A tryptophan set in a loop is the landmark of this site on a ketosteroid isomerase-like protein from Actinomycetes. Beside it lie a helix and several strands bearing hydrophobic side chains.

Target sequence: MATDTQTSRTVAGEFLERLGRQDPGGIQEPFAEEIDWHVPGSDALAWTGRRTRREEVAPYFTTMWPHFAHGRSEVVLERVIVDGGDVMLLAVFTHTVVATGKEFTTPAAMHLVVEDGRIACTRTR

Starting minibinder, 94 residues: SPSFDERYDSLFAIAQSGPFGDYSFNFLIQIAILSGQAPDGNEGEAARVLLEIIEIMKEIVEEELEEDDDEEARQLLARLEELEEEFEEVARES

Here is the predicted structure of the unmutated complex.
């Protein structure tokens, strides 16, 4: 059955609320048991690569977040576009790298695919 | 005089402003974290990881050139190749 827009909006809201709290255990709860998530980059870094299971979601955050200063990270949500099972999140992230003390800002566009009331696929395109 | 920091800053700027779209987010995070690993004898290891990121960036720019032969994209590829050579030297010396 095709996912309706209101269901996708609710699921995206659950994901965003947990992301804003920086709760890695909670953030994977809206995900399906089997997922498709590919983070491009070097395999030498622990948070890159392909993830195919819900329990792999939390390690993305728990391996990446320690590189950033807690309390100095910000996310500004600019737009949420929802059409059926497709969610596009447009945000701007600010982080401070612990090792250098340098702040940086990056825009992000995340595509979430919602199936059966859960996030089944993510793309950062 | 040019330093490791200047080469890192050049790559960061390319990732930030280049035609990488959503990959820019991932590249910026990775480059930023790797810059913190360069001091104290880790420079060669960081360079080897940065080279993997540069390879991905070059593939994206090359695909852009195949679709639309653009002088900006040609210049960007040349800059990436220059940085690649510089980081290859760092990786080899370590």
């Amino acid at each position: 059955m095709a996912t309706d827009t209101q269901t996708s909006r609710t699921v995206a809201g659950e994901f965003l609320e947990r992301l804003g709290r920086q709760d890695p255990g909670g953030i994977q709860e809206p995900f399906a048991e089997e997922i498709d998530w590919h983070v491009p980059g070097s395999d030498a870094l622990a948070w890159t690569g392909r993830r195919t299971r819900r329990e792999e979601v939390a390690p993305y955050f728990t391996t990446m977040w320690p590189h950033f200063a807690h309390g100095r990270s910000e996310v500004v949500l600019e737009r949420v576009i929802v059409d059926g099972g497709d969610v596009m999140l447009l945000a701007v992230f600010t982080h401070t790298v612990v090792a250098t003390g340098k702040e940086f800002t990056t825009p992000a566009a995340m595509h979430l695919v919602v199936e059966d009331g859960r996030i089944a696929c993510t793309r950062t395109r | 005089s040019p330093s490791f920091d200047e080469r890192y800053d050049s790559l960061f700027a390319i990732a930030q402003s280049g035609p990488f779209g959503d990959y820019s987010f991932n590249f910026l995070i990775q480059i930023a974290i790797l810059s913190g690993q360069a001091p104290d004898g880790n420079e060669g290891e960081a360079a080897r990881v940065l080279l993997e990121i540069i390879e991905i960036m070059k593939e994206i720019v090359e695909e852009e050139l195949e679709e639309d032969d653009d002088e900006e994209a040609r210049q960007l590829l040349a800059r990436l190749e220059e940085l690649e050579e510089e980081f290859e030297e760092v990786a080899r010396e370590s």

The binder began with its second helix against the target's Trp47 and neighbouring strands, and its third along the loop from Gly41 to Leu45. All structures and effects on binding were computed, not measured. Each trial modified the parent, the best design up to that point.

## Trial 1: positions 39 and 52

On this prediction, P39E and E52Q would make binding stronger. The binder's Glu39 reached the target's Thr100, where proline had made no steady contact. Gln52 kept glutamate's hydrogen bond to the target's Ser42 while removing a negative charge near its Asp43, which may have helped. Both substitutions were carried forward.

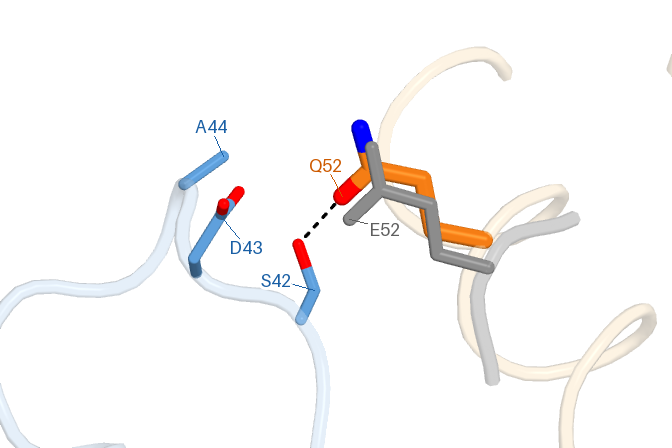
E52Q beside the target's Ser42, Asp43 and Ala44, with the old side chain gray, the new one orange and target residues blue. Each close-up shows one of several predicted models, with close polar atoms joined by dashes; the text counts only contacts that most of the models share.

## Trial 2: positions 29 and 33

Grafting I29V and I33V onto the parent loosened its predicted grip. In the second helix, Val33 kept isoleucine's partners, but Val29 traded the target's Phe104 for Trp47. The shorter side chains probably filled this hydrophobic patch less well, and the parent stayed.

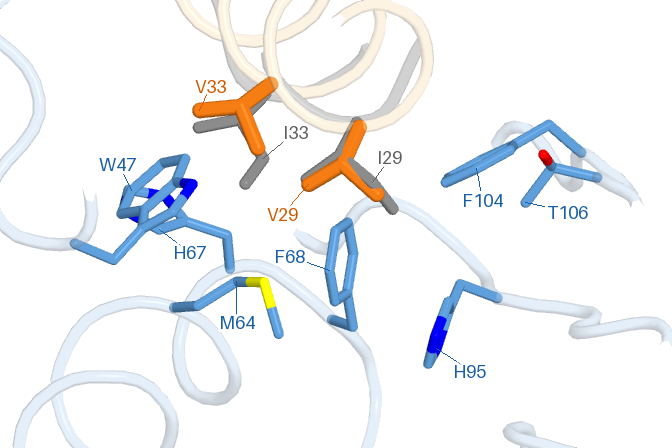
I29V and I33V among the target's Trp47, Met64, His67, Phe68 and Phe104.

## Trial 3: positions 25, 28 and 33

With F25Y, L28S and I33V in place, the binder roughly matched the parent in predicted binding and was not kept. Tyr25 gained a hydrogen bond to the target's His95 but left Thr124 and Arg125. Ser28 hydrogen-bonded to the target's Thr106, where leucine had only packed. Val33 again held its contacts, hinting that position 29 lay behind the previous loss.

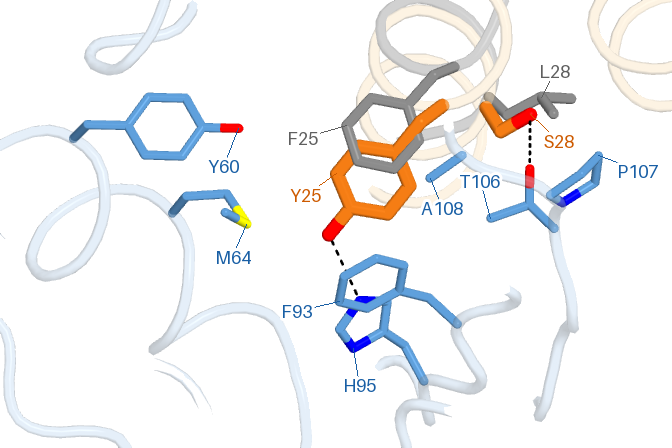
F25Y and L28S near the target's Phe93, His95 and Thr106.

## Trial 4: positions 25, 32 and 37

For F25S, A32I and Q37S, computed binding was lower, so the parent stood. Ser25 hydrogen-bonded to the backbone of the target's Arg125 but gave up the ring's packing on Phe93 and Thr106, the likeliest cost. Ile32 added contact with the target's Val97, while Ser37 lost a marginal one with His67.

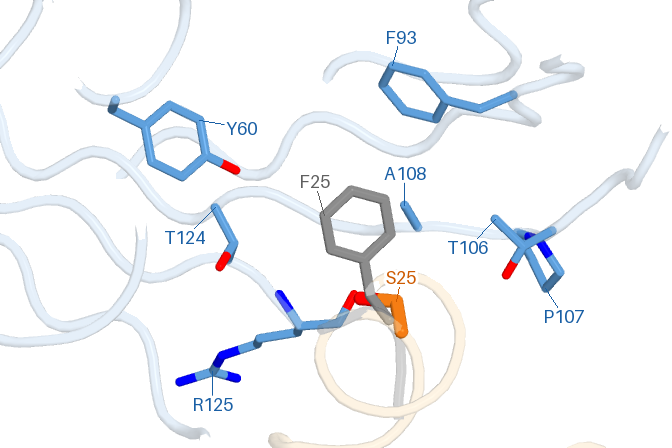
F25S facing the target's Phe93, Thr106, Ala108 and Arg125.

## Trial 5: positions 22, 49 and 53

D22E, V49S and I53Q were predicted to make binding far weaker, and were dropped. In the loop before the second helix, Glu22 lost aspartate's salt bridge to the target's Arg125. Ser49 gave up valine's packing on the target's Ala44 and Leu45, and position 53 remained peripheral. Polar groups may suit this face of the third helix poorly, though no substitution was isolated.

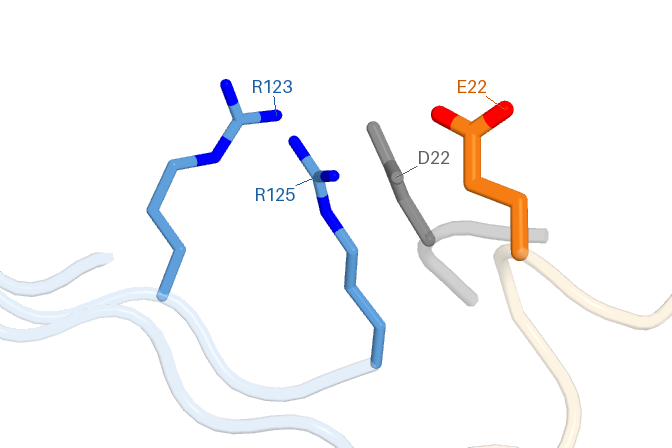
D22E beside the target's Arg123 and Arg125.

## Trial 6: positions 2, 26 and 49

Adding P2R, N26Q and V49A improved the modelled grip, and all three were carried forward. Asn26 had hydrogen-bonded to the backbone of the target's Thr124; the longer Gln26 instead bonded to Trp47 and Tyr60 and packed on Val39 as well as Pro40. That looks the likeliest source of the gain, since Arg2 made no steady contact and Ala49 only grazed the target.

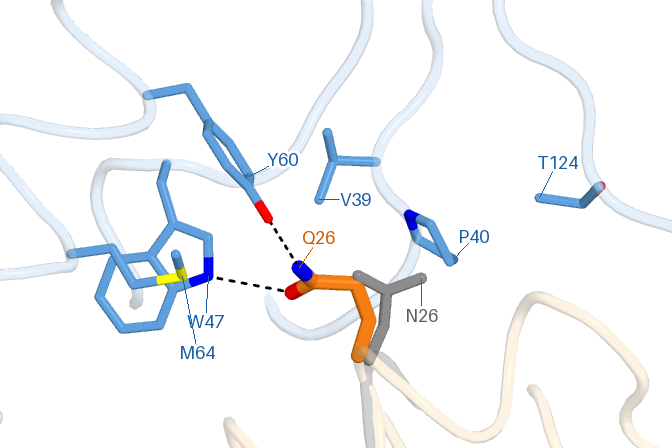
N26Q among the target's Val39, Pro40, Trp47 and Tyr60.

## Trial 7: positions 25, 28 and 39

Carrying F25H, L28F and E39L, the binder was predicted to perform about as well as the parent, which stayed. His25 preserved packing on the target's Phe93, Thr106 and Ala108, suggesting that another ring could serve here. Phe28 shifted from the target's Thr106 to Phe104, and Leu39 only brushed Thr100.

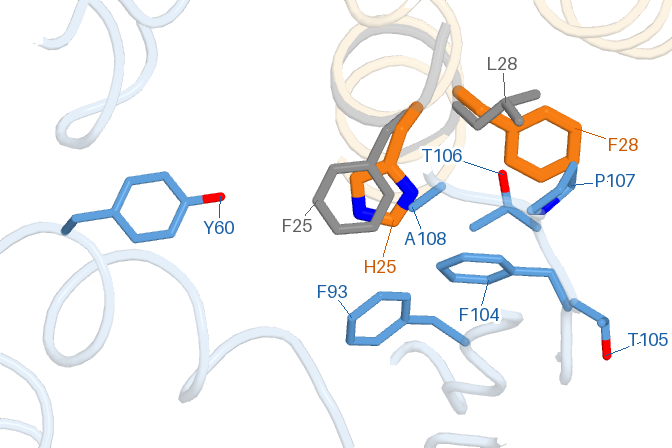
F25H and L28F over the target's Phe93, Phe104, Thr106 and Ala108.

## Trial 8: positions 25, 28 and 39

For F25Y, L28V and E39P, predicted binding held steady, and none was kept. Tyr25 again hydrogen-bonded to the target's His95, Val28 touched Phe104 as well as Thr106, and Pro39 lost Thr100. Any benefit from the new bond was apparently small or offset.

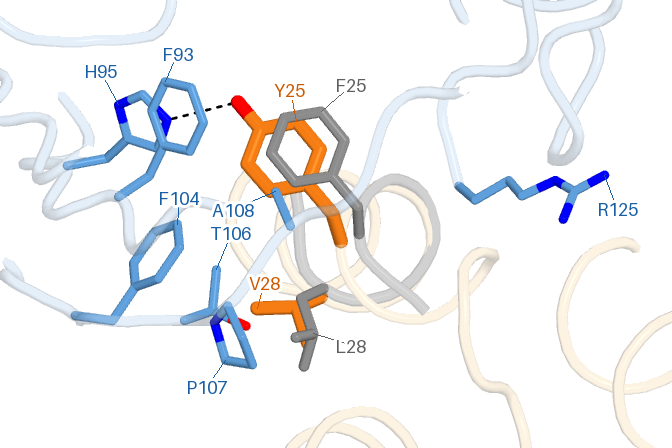
F25Y and L28V near the target's His95, Phe104 and Thr106.

## Trial 9: positions 26, 33 and 49

On this prediction, Q26K, I33Y and A49H would make binding far weaker, and they were discarded. The complex could not be modelled confidently, so the new contacts are unknown. Lysine cannot accept hydrogen bonds as glutamine does, and the new rings may have crowded the interface, but both explanations are conjecture.

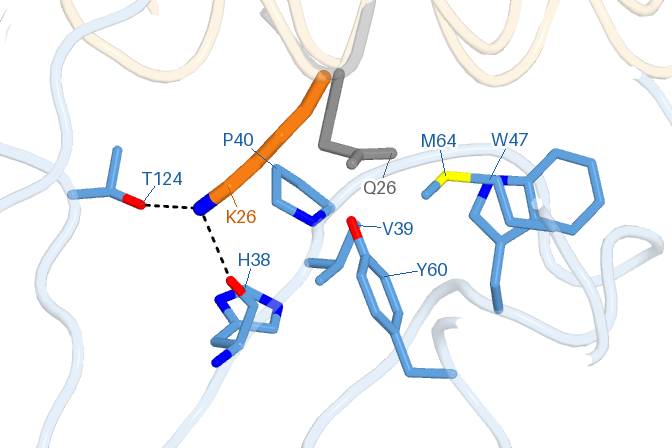
Q26K with the target's Val39, Pro40, Trp47 and Tyr60.

## Trial 10: positions 33 and 56

Grafting on I33G and I56V loosened the computed grip, leaving the parent in place. Ile33 had packed on the target's Trp47, His67 and Phe68, whereas glycine made only glancing contacts and may also have destabilized the helix. In the third helix, Val56 drew back from the target's Gly41.

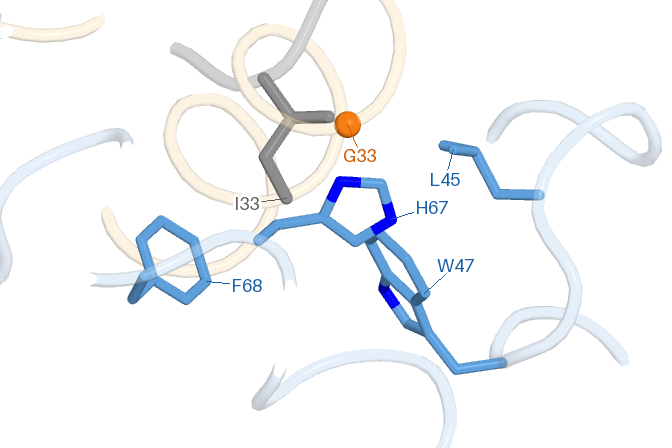
I33G opposite the target's Leu45, Trp47, His67 and Phe68.

## Trial 11: positions 22, 30 and 40

With D22S, Q30M and D40K, the binder underperformed the parent in predicted binding and was set aside. Met30 packed against the target's loop but could not reproduce glutamine's hydrogen bonds to the backbone of Pro40 and Ser42, a plausible cause. Ser22 retained a backbone bond to the target's Arg125 with less packing, and Lys40 settled against Ala99.

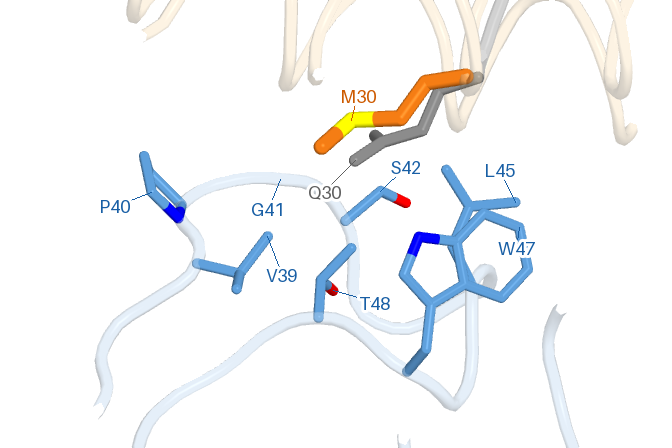
Q30M along the target's Pro40, Gly41, Ser42, Leu45 and Thr48.

## Trial 12: positions 5, 12 and 30

For D5R, F12V and Q30G, modelled binding was far lower, and the parent stood. The binder docked differently: Val12, in the first helix, lay on the target's Leu45 rather than Phe104, Gly30 drifted toward Phe104, and Arg5 had no steady partner. Removing both an aromatic contact and glutamine's hydrogen bonds probably undermined the original pose.

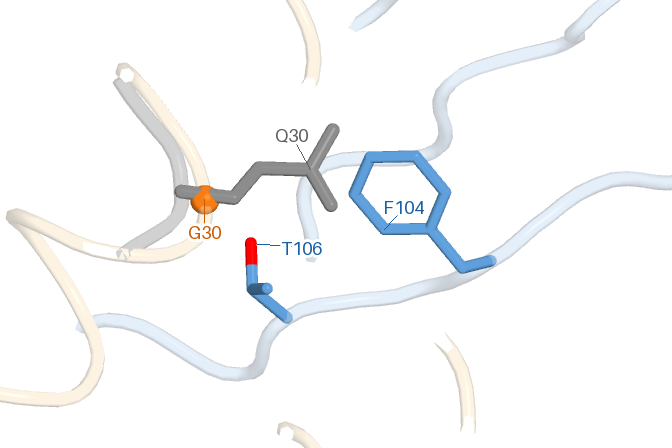
Q30G near the target's Phe104 and Thr106, with the old binder laid onto the new pose.

## Trial 13: positions 12, 23 and 40

F12W, Y23Q and D40M were predicted to leave binding about the same, and were not adopted. Trp12 lost the target's Phe104, Gln23 kept Pro40 but not Thr124, and Met40 packed on Ala99. The lost contacts seem to have been dispensable or compensated.

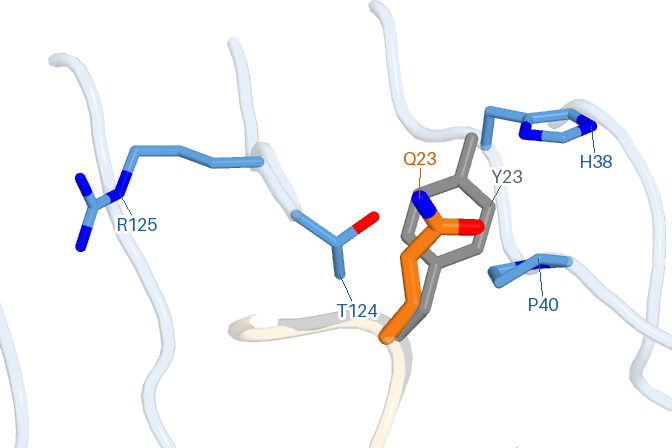
Y23Q beside the target's His38, Pro40, Thr124 and Arg125.

## Trial 14: positions 26, 49 and 52

Restoring three starting residues through Q26N, A49V and Q52E loosened the predicted grip, so the parent stayed. Asn26 lacked the hydrogen bonds to the target's Trp47 and Tyr60, and Glu52 set a negative charge beside Asp43, to which glutamine had bonded. Val49 regained packing on the target's Ala44 and Leu45, apparently too little to compensate.

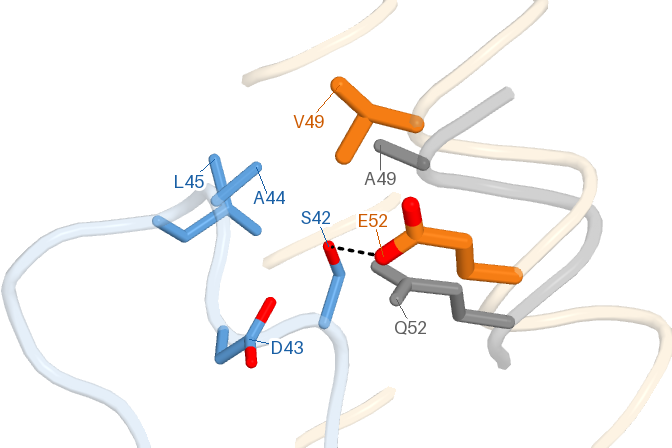
Q52E and A49V along the target's Ser42, Asp43, Ala44 and Leu45.

## Trial 15: positions 25, 26 and 49

With F25H, Q26L and A49V in place, predicted binding fell far below the parent's, and the variant was dropped. Leu26 still packed on the target's Val39 and Pro40 but could not hydrogen-bond to Trp47 or Tyr60. His25 kept its packing and Val49 added some, so suspicion fell mainly on losing the amide at 26.

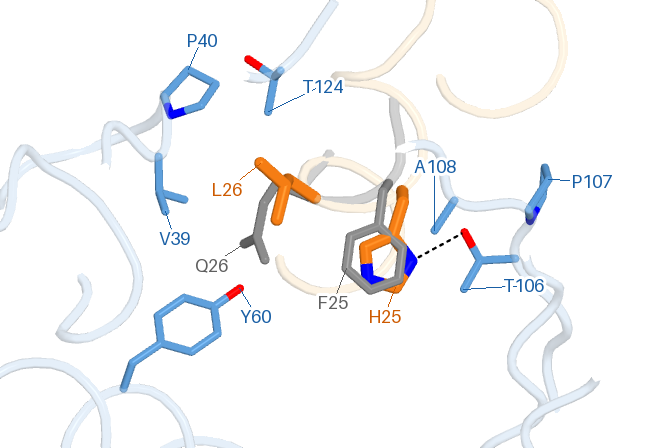
F25H and Q26L near the target's Val39, Pro40, Tyr60 and Thr106.

## Trial 16: positions 32 and 33

For A32E and I33A, computed binding was essentially unchanged, and the parent remained. Glu32 kept alanine's contact with the target's Phe104, adding Val97 and a salt bridge to Lys102. Ala33 held the target's Trp47 and His67 but lost Phe68. Gain and loss may have cancelled.

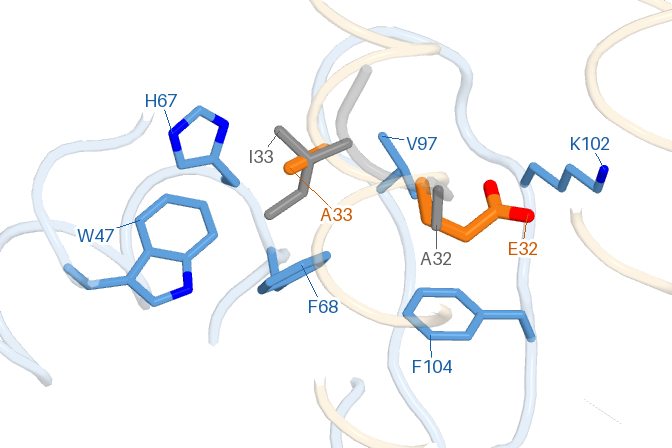
I33A and A32E facing the target's Trp47, Phe68, Lys102 and Phe104.

## Trial 17: positions 22, 25 and 35

On this prediction, D22S, F25Y and S35R would make binding stronger, and all were carried forward. Tyr25 added its hydrogen bond to the target's His95, although that had accompanied no net gain before. Ser22 kept only the target's Thr124, and Arg35 placed a positive charge near Lys102. The contacts do not readily explain the improvement.

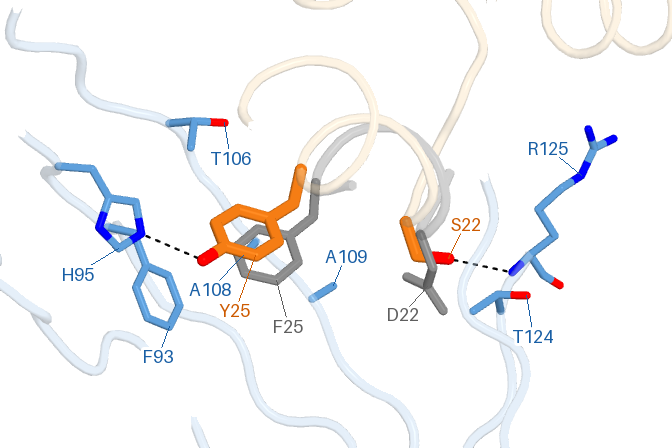
F25Y and D22S near the target's His95, Thr106, Thr124 and Arg125.

## Trial 18: positions 29, 30 and 39

Grafting I29W, Q30S and E39T onto this parent greatly loosened its predicted grip, and they were rejected. Trp29 exchanged the target's Phe104 for Tyr60, perhaps crowding the site, since the binder's Gln26 lost its bond to the target's Trp47. Ser30 bonded to that tryptophan but gave up the loop backbone, while Thr39 had no steady contact.

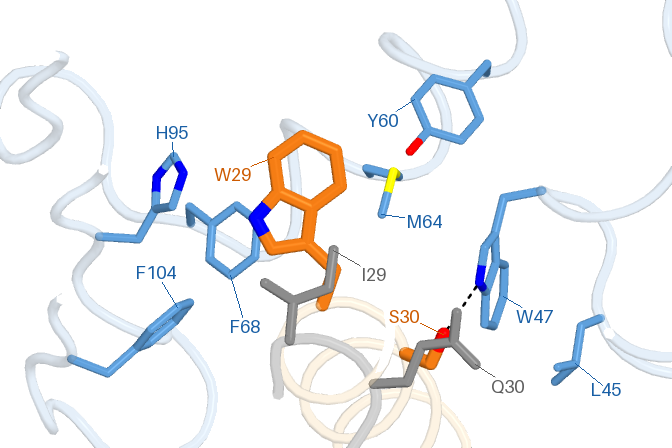
I29W and Q30S among the target's Trp47, Tyr60, Met64, Phe68 and Phe104.

## What the target wants

The best design came from trial 17. It carried P2R, D22S, F25Y, N26Q, S35R, P39E, V49A and E52Q, and was predicted to bind far better than the start, with a confidently modelled interface.

Final sequence: SRSFDERYDSLFAIAQSGPFGSYSYQFLIQIAILRGQAEDGNEGEAARALLQIIEIMKEIVEEELEEDDDEEARQLLARLEELEEEFEEVARES

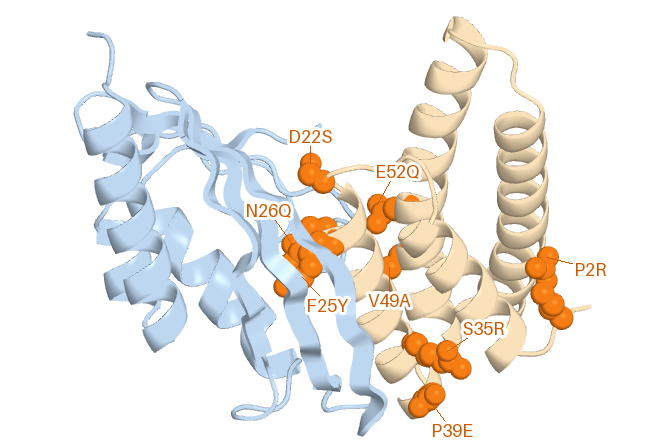
The final complex, with the target pale blue, the binder pale orange and side chains differing from the start as orange spheres.

Although substitutions were always tested in groups, the predictions favor an interface carried by the binder's second helix. Glutamine at 26 reaches the target's Trp47 and Tyr60, and glutamine at 30 bonds to the backbone of Pro40 and Ser42; every variant replacing either fared worse. Position 25 suits a ring over the target's Phe93 and Thr106, with tyrosine also engaging His95. Isoleucine at 29 fits among the target's Met64, Phe68 and Phe104, while 33 suits an aliphatic side chain against Trp47, with some latitude in size. In the third helix, a neutral amide at 52 suits the target's Ser42 and Asp43. Binder positions 28 and 39 appear permissive.

The predictions argue against serine at 25, valine or tryptophan at 29, glycine or tyrosine at 33, a negative charge at 52 and, above all, losing the hydrogen bonds made by the glutamines at 26 and 30.